# Antibody Fv variants against a polymer-forming cytoskeletal protein

The target was a polymer-forming cytoskeletal protein: MNTIIINGQRFNTSGNNISVTNNQVIVDGKVVQGNLSGIVEVKFEGDLASLKCNGSATVNGNVFGSVNAGGSVDCGDVGKNIDAGGSVTCGFVGGNIDAGGSVRYKK

Starting Fv, with heavy (HC) and light (LC) chains each numbered sequentially: VH: EVTLKESGPALVKPTQTLTLTCTFSGFSVSDVGSVVGWIRQPPGKALEWLANIDWKDDKHYNPSLKNRLTISKDTSKNQVVLTMTNMDPVDTATYYCARLGKGNRKVWGQGTMVTVSS VL: DIQMTQSPSSLSASVGDRVTITCLASEDINNVLAWYQQKPGKAPKLLIYAASNLASGVPSRFSGSGSGTDYTLTISSLQPEDFATYYCQQSLEAHKTFGGGTKVEIK

Predicted starting complex, target first:
Amino acid sequence: MNTIIINGQRFNTSGNNISVTNNQVIVDGKVVQGNLSGIVEVKFEGDLASLKCNGSATVNGNVFGSVNAGGSVDCGDVGKNIDAGGSVTCGFVGGNIDAGGSVRYKK
Amino acid sequence: EVTLKESGPALVKPTQTLTLTCTFSGFSVSDVGSVVGWIRQPPGKALEWLANIDWKDDKHYNPSLKNRLTISKDTSKNQVVLTMTNMDPVDTATYYCARLGKGNRKVWGQGTMVTVSS
Amino acid sequence: DIQMTQSPSSLSASVGDRVTITCLASEDINNVLAWYQQKPGKAPKLLIYAASNLASGVPSRFSGSGSGTDYTLTISSLQPEDFATYYCQQSLEAHKTFGGGTKVEIK
């Protein structure tokens, strides 16, 4: 069980594929929070397979796949790509980084 | 459609302070992931980045010009403002504002020519 | 500071030619690189982002490649509208830097 924080509210989940689309937070293909409005920020404690959201994302752990965020990204190592509207702070990146702001990563 | 338009004086005397305003439509400076910057290009020369500001009000400046530059935003007017102190003839350039977001969100204004002379 | 060395500074080519422009970064920029096209009196227009991704509305004759420190823009069959100056830009660090530009002229 890992902690996911959605716009400041805490939840527990055993999933590790996070997608935020159209008022819903989806974890491993299952809706875990609906009826959200506006921009959704995600904070996660632990390792993820992937993360997609329209706001900023913070992961206290690694992402083995890709991260796609509307805002900024702060995480550990990323196995594939990072795509962020704002700045990126992370560890090692296996793929490409596309950011609107600055990038700080571990070589 | 996203557009950006630079406005300010076409002529500035040496030592004066330049103030440039970027007004944009099609997005808000407060939208998550918005990054707006300023770039200049002296006649016949390469592009030089000056500064940027994001939706969280985080600011970055070209280190060689940091003491002369200030960037700010006005969310109510959907504008970004650049101030550059102690202008010199070598600062004569076309000044562009640009949206620097991810992917296809990278869009430039048409630029405004600023001449610095007595 | 990350310095971008772009070559050649100018070239002459005929319609239909294959054109290759290179950028060398002073350190690894992990594909955080864009290519811009600029025609006289106009603002730069985005061609390629994240080193290899074609921007919307850009003809498929444009392509980007490279990794690490070495990056390449290729025009597979030069068209009359492609005579312009081309710039690479790294945005890995907060201090964004551009290459010196490559002017592509009609032969």
């Amino acid at each position: 069980m890992n902690t996911i924080i959605i716009n400041g509210q805490r939840f527990n989940t055993s999933g590790n594929n996070i997608s935020v689309t159209n008022n819903q937070v989806i974890v491993d293909g299952k809706v875990v929070q609906g009826n959200l409005s506006g921009i959704v920020e995600v904070k996660f404690e632990g390792d993820l397979a992937s993360l997609k959201c329209n706001g900023s994302a913070t992961v206290n752990g690694n992402v083995f796949g890709s991260v796609n965020a509307g805002g900024s990204v702060d995480c550990g190592d990323v196995g594939k790509n990072i795509d962020a509207g704002g700045s990126v702070t992370c560890g090692f990146v296996g793929g490409n980084i596309d950011a609107g702001g600055s990038v700080r990563y571990k070589k | 459609e996203v557009t950006l338009k630079e406005s300010g004086p076409a002529l500035v005397k040496p030592t004066q302070t330049l103030t440039l305003t970027c007004t944009f439509s099609g997005f808000s400076v407060s939208d998550v992931g918005s990054v707006v910057g300023w770039i200049r290009q002296p006649p016949g020369k390469a592009l030089e980045w000056l500064a940027n500001i994001d939706w969280k009000d985080d600011k970055h400046y070209n280190p060689s010009l940091k003491n002369r530059l200030t960037i700010s935003k006005d969310t109510s007017k959907n504008q970004v403002v650049l101030t550059m102190t102690n202008m010199d003839p070598v600062d004569t350039a076309t000044y562009y504002c640009a949206r620097l977001g991810k992917g296809n969100r990278k869009v430039w204004g048409q630029g405004t020519m600023v001449t610095v002379s007595s | 500071d990350i310095q971008m060395t772009q070559s050649p500074s100018s070239l002459s080519a005929s319609v239909g030619d294959r054109v290759t422009i290179t950028c060398l970064a002073s350190e690894d920029i992990n594909n955080v690189l864009a290519w811009y096209q600029q025609k006289p009196g106009k603002a730069p227009k985005l061609l390629i982002y994240a080193a290899s991704n074609l921007a919307s509305g850009v003809p498929s004759r444009f392509s980007g490649s490279g990794s690490g420190t070495d990056y390449t823009l290729t025009i597979s069959s030069l068209q009359p509208e492609d005579f312009a100056t081309y710039y690479c830009q790294q945005s890995l660090e907060a201090h964004k830097t551009f290459g010196g530009g490559t002017k592509v002229e009609i032969k």

All structures and effects came from computational prediction, and none was confirmed by experiment.

## CDR-H1, CDR-H3 and CDR-L1

The bottom line on HC V32A was poorer predicted binding. The change shortened a CDR-H1 side chain, but neither this variant nor the starting design could be placed reliably on the target, so no contact explained the loss. The starting design remained the current lead.

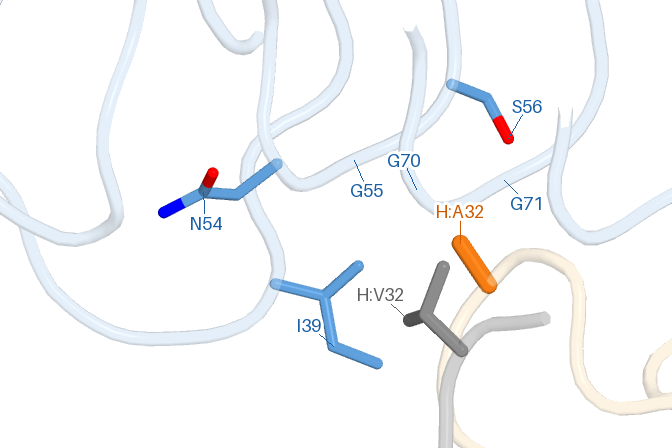
HC V32A near target N54, G55 and S56, with the old side chain in gray, the new one in orange and target residues in blue. The close-ups each come from a single predicted structure, whose polar contacts are dashed; only those that persist from model to model count as bonds in the text.

With HC L100Q, the Fv was expected to bind more tightly. Its placement had been uncertain with leucine at this CDR-H3 position, whereas the variant docked in a defined way, with glutamine grazing target A99 and G100. A polar amide may have suited this backbone-rich surface better than a hydrophobic group, although no hydrogen bond from it was seen. The change was carried forward.

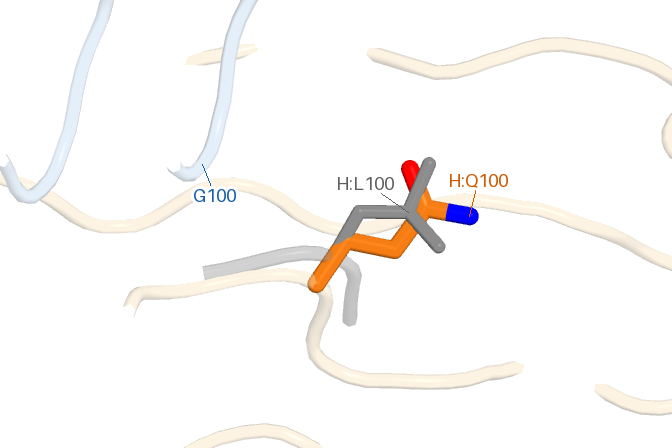
HC L100Q beside target G100.

The LC N30W variant was predicted to show weaker binding than the current lead. The CDR-L1 asparagine had rested against target Y105, and with tryptophan the complex lost its defined arrangement. The indole was possibly too large for the space beside the tyrosine. Asparagine was retained.

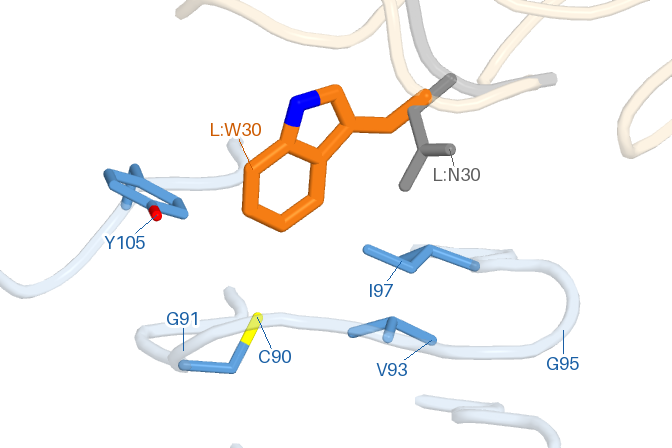
LC N30W with target G95, I97 and Y105 among the surrounding residues.

When HC V32H was present, the modelled hold on the target loosened. Valine had lain against target G55 in the current lead, while the histidine variant had no dependable placement. Together with the alanine result, this suggested that the target loop favored a compact hydrophobic group over a smaller or a larger, more polar one. Valine stayed.

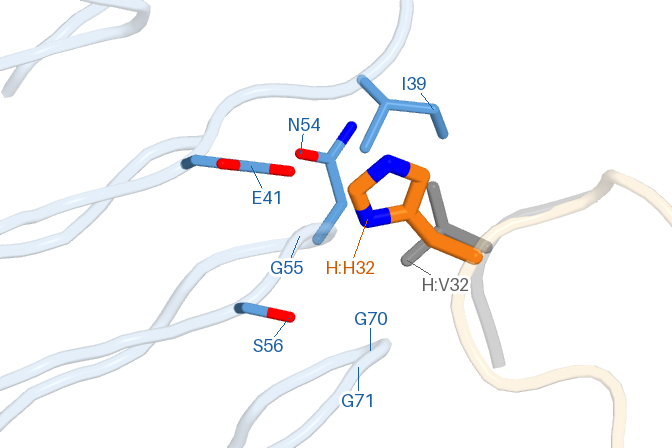
HC V32H near target I39, N54, G55 and S56.

The HC S34V variant was likely, by prediction, to bind more avidly than the current lead. Neither serine nor valine at this CDR-H1 position touched the target consistently, so contacts did not account for the gain. The branched side chain may have steadied the loop from within the antibody. The change joined HC L100Q in the lead.

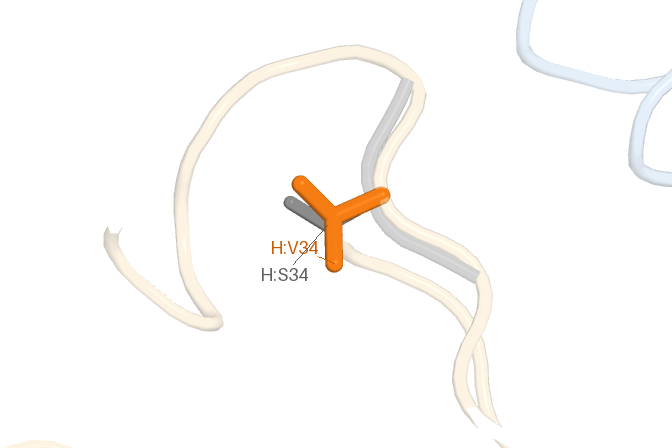
HC S34V, with no target residue near enough to be shown.

## CDR-L3 and CDR-H1

Against the current lead, LC A94L was predicted to leave the Fv a poorer binder. Alanine in CDR-L3 had only brushed target S102, and leucine pressed more fully against it. The added contact brought no benefit, perhaps because it covered a polar hydroxyl without offering a hydrogen-bond partner. The change was dropped.

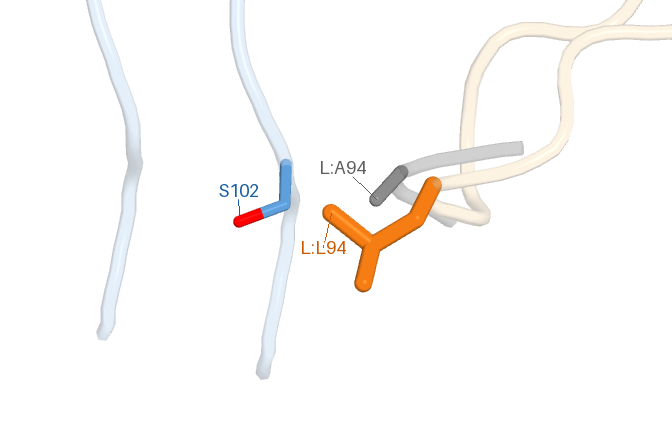
LC A94L beside target S102.

For LC L92Y, the computed result was much poorer binding. The CDR-L3 leucine had nestled against target V103 and Y105, and its main chain had formed a hydrogen bond with that of target V103. With tyrosine, no reliable binding mode emerged. The longer, rigid ring probably fitted this hydrophobic patch badly and may have disturbed the backbone pairing too. Leucine was kept.

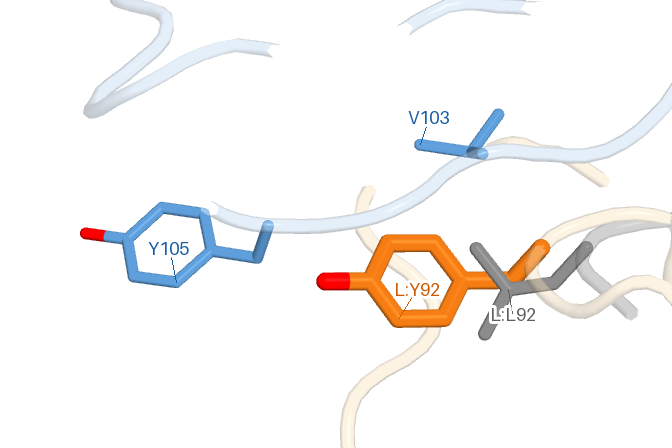
LC L92Y with target V103 and Y105.

With HC V32N/G33T and LC E93S, the Fv was expected to bind far less tightly. Previously, HC V32 had met target G55, HC G33 had skimmed target G70, G71, G85 and G86, and LC E93 had lightly touched target S102. The variant could not be positioned with confidence. A side chain at HC position 33 may have obstructed close approach to the glycine loops, but the three effects were inseparable. None of the changes was retained.

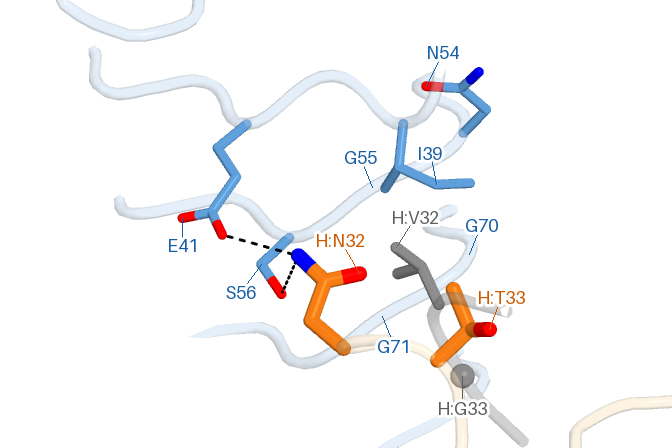
HC V32N/G33T near target N54, G55, G70 and G71.

## CDR-L1, CDR-H2 and CDR-L3

The LC V32I variant was predicted to show binding roughly on par with the current lead. Valine in CDR-L1 had leaned on target I97, and isoleucine reached target V103 as well. The hydrophobic strand surface apparently accommodated the extra carbon without rewarding it, and the lead was unchanged.

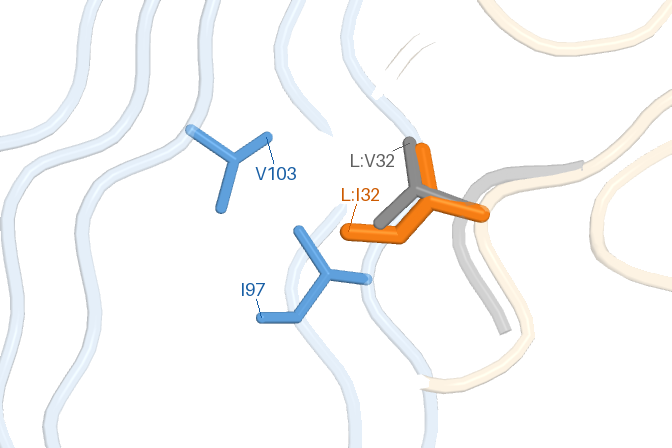
LC V32I with target I97 and V103.

Once HC W55Y was introduced, the computed grip on the target weakened. The CDR-H2 tryptophan had lain against target G71 and G86. Tyrosine instead formed hydrogen bonds with target S56 and S72, including the backbone of the latter. Glycines leave flat peptide surfaces exposed, and covering them with a broad indole was probably worth more than polar bonds made in competition with water. Tryptophan stayed.

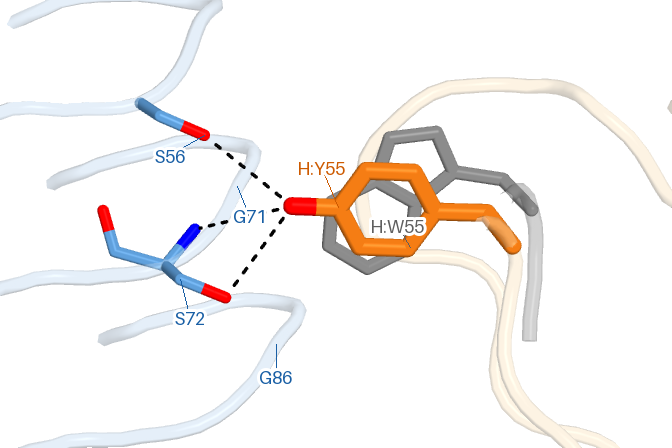
HC W55Y among target S56, G71, S72 and G86.

The LC S91R variant appeared likely in the model to bind more avidly than the current lead. Serine in CDR-L3 had made only marginal contact with target A99 and G101, whereas arginine formed a hydrogen bond to the backbone of target A99. Its length presumably brought a donor within reach of a carbonyl that serine could not engage. The change was added to the lead.

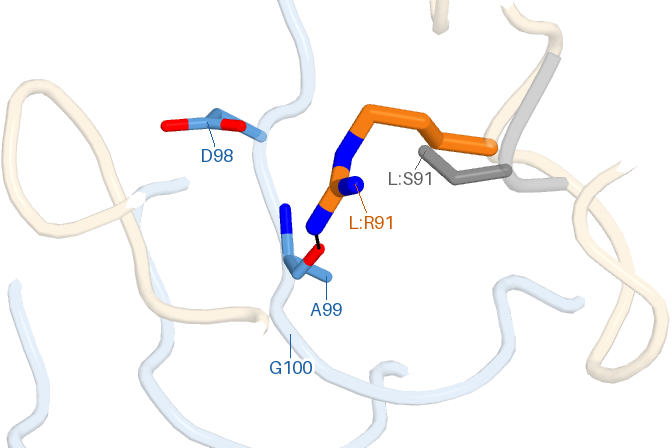
LC S91R beside target D98, A99 and G100.

## The first and third CDRs of both chains

Relative to the current lead, HC G33N with LC N31L/A94L was predicted to make a far poorer binder. The original contacts had all been light: HC G33 with target G70, G71, G85 and G86, LC N31 with target N96 and I97, and LC A94 with target S102. The variant lacked a trustworthy docking geometry. LC A94L had already been unfavorable alone, and replacing the glycine may have added crowding, but no single cause was established. The set was discarded.

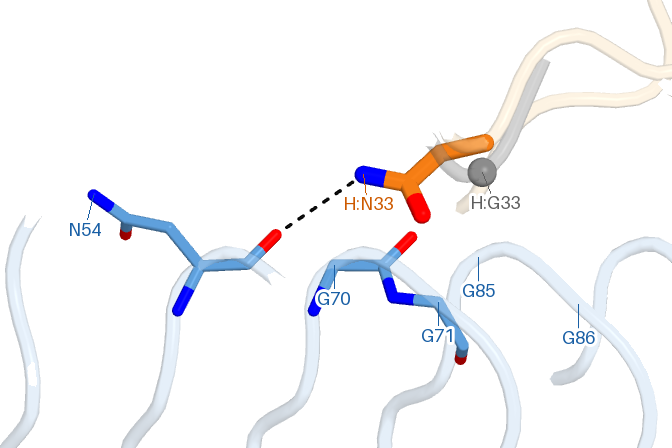
HC G33N near target G70, G71, G85 and G86.

The net result of HC V32T with LC R91S/L92N was much poorer predicted binding. In the lead, HC V32 had sat against target I39 and G55, LC R91 had bonded to the backbone of target A99, and LC L92 had paired with target V103 while also covering target Y105. No settled complex remained. Reversing a favorable change while making two hydrophobic contact residues more polar plausibly weakened several anchors at once, in unknown proportions. The lead stood.

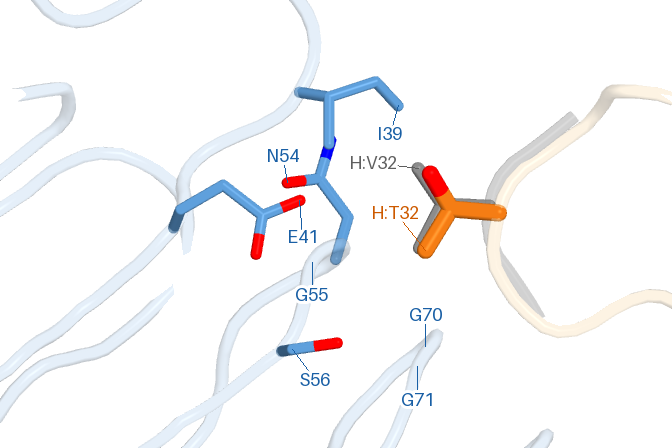
HC V32T near target I39, N54, G55 and S56.

With HC G101Y and LC E27L/N31Y, the Fv was expected to bind much less tightly. Beforehand, HC G101 had just reached target G100, LC E27 had grazed target K107, and LC N31 had brushed target N96 and I97. Afterwards, the orientation of the Fv was uncertain. Bulky rings may have crowded the interface, or the glutamate may have supplied a weak attraction to the lysine, but neither possibility was isolated. These changes were not kept.

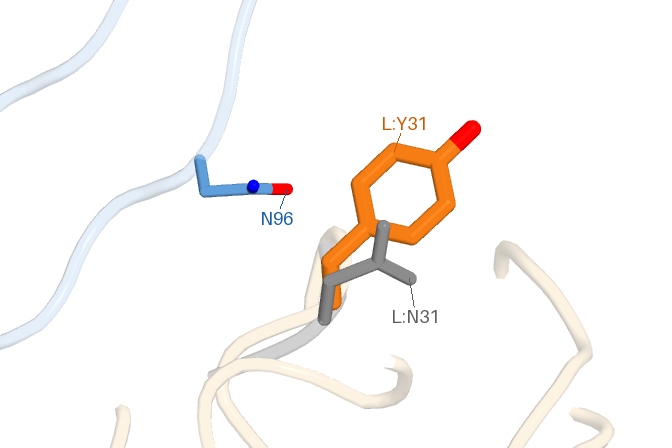
LC N31Y beside target N96.

## CDR-L1 and CDR-H3

The LC D28S variant was modelled as binding about on par with the current lead. Aspartate in CDR-L1 had glancing contacts with target Y105 and K107, and serine kept only the former. Any attraction between this aspartate and the lysine therefore seemed to contribute little. The change was not adopted.

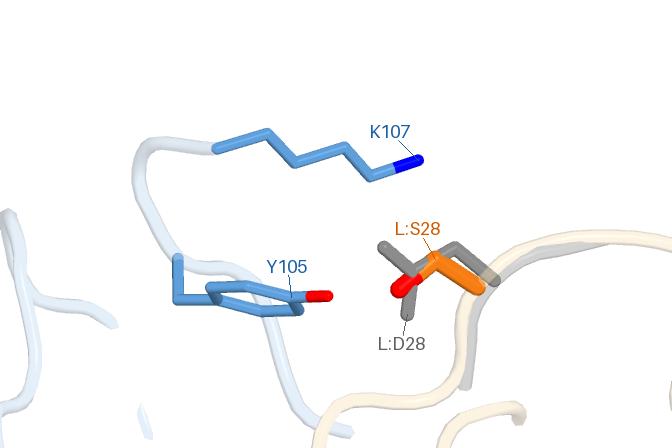
LC D28S with target Y105 and K107.

Provided HC N104Q/R105D and LC V32I were present together, the predicted hold on the target tightened. Neither CDR-H3 position made a lasting target contact before or after. LC I32 again added target V103 to the existing contact with target I97, and LC R91 gained a salt bridge to target D98. Because LC V32I alone had been about neutral in an earlier lead, the gain may have involved altered CDR-H3 shape or charge, or cooperation with LC R91. No individual change could be credited, and all three were carried forward.

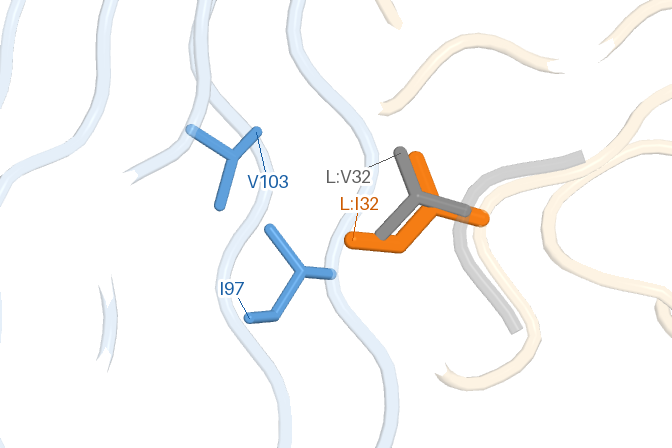
LC V32I alongside target I97 and V103.

## The assembled interface

The best design carried HC S34V/L100Q/N104Q/R105D and LC V32I/S91R: VH: EVTLKESGPALVKPTQTLTLTCTFSGFSVSDVGVVVGWIRQPPGKALEWLANIDWKDDKHYNPSLKNRLTISKDTSKNQVVLTMTNMDPVDTATYYCARQGKGQDKVWGQGTMVTVSS VL: DIQMTQSPSSLSASVGDRVTITCLASEDINNILAWYQQKPGKAPKLLIYAASNLASGVPSRFSGSGSGTDYTLTISSLQPEDFATYYCQQRLEAHKTFGGGTKVEIK

Its predicted binding was far better than that of the starting design, and its interface was modelled with moderate confidence.

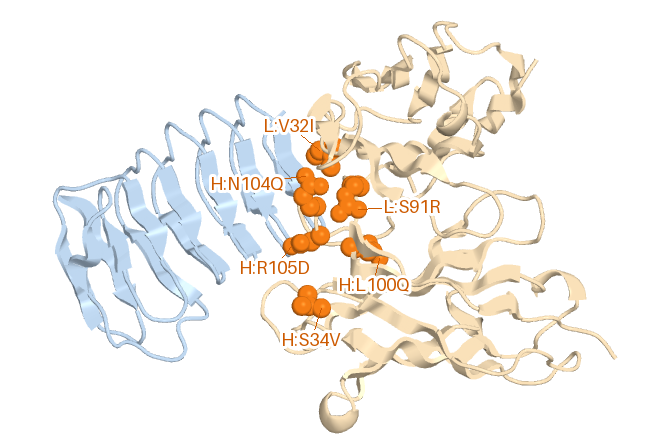
The whole final complex, with the target in pale blue, the Fv in pale orange and side chains that differ from the start as orange spheres.

## What the predictions favored

On the target's strands, the predictions favored aliphatic side chains. LC L92 covered target V103 and Y105 and made a main-chain hydrogen bond, while either valine or isoleucine at LC position 32 served against target I97. Small residues flanked this patch, with LC N30 against target Y105 and LC A50 against target N96.

Around target D98, the best model used long, positively charged side chains. LC R91 and HC K106 formed salt bridges to it, and the HC G103 backbone added a hydrogen bond. LC R91, LC K96 and HC K102 also bonded to the target backbone at A99, G101 and A69, respectively, and HC K102 engaged target N68. Of these binder positions, only LC 91 was varied.

At the target's glycine-rich loops, the preferred residues were the broad, flat HC W55 and the compact HC V32, with HC V35 also resting on target G100. Glutamine at HC 100 and valine at HC 34 helped despite little or no direct contact.

The predictions argued against large aromatics at LC 30 and 92, leucine at LC 94, alanine or histidine at HC 32, and trading the HC W55 indole for hydrogen bonds. Keeping HC G33, HC G101 and LC N31 also appeared prudent, although they were replaced only in combinations.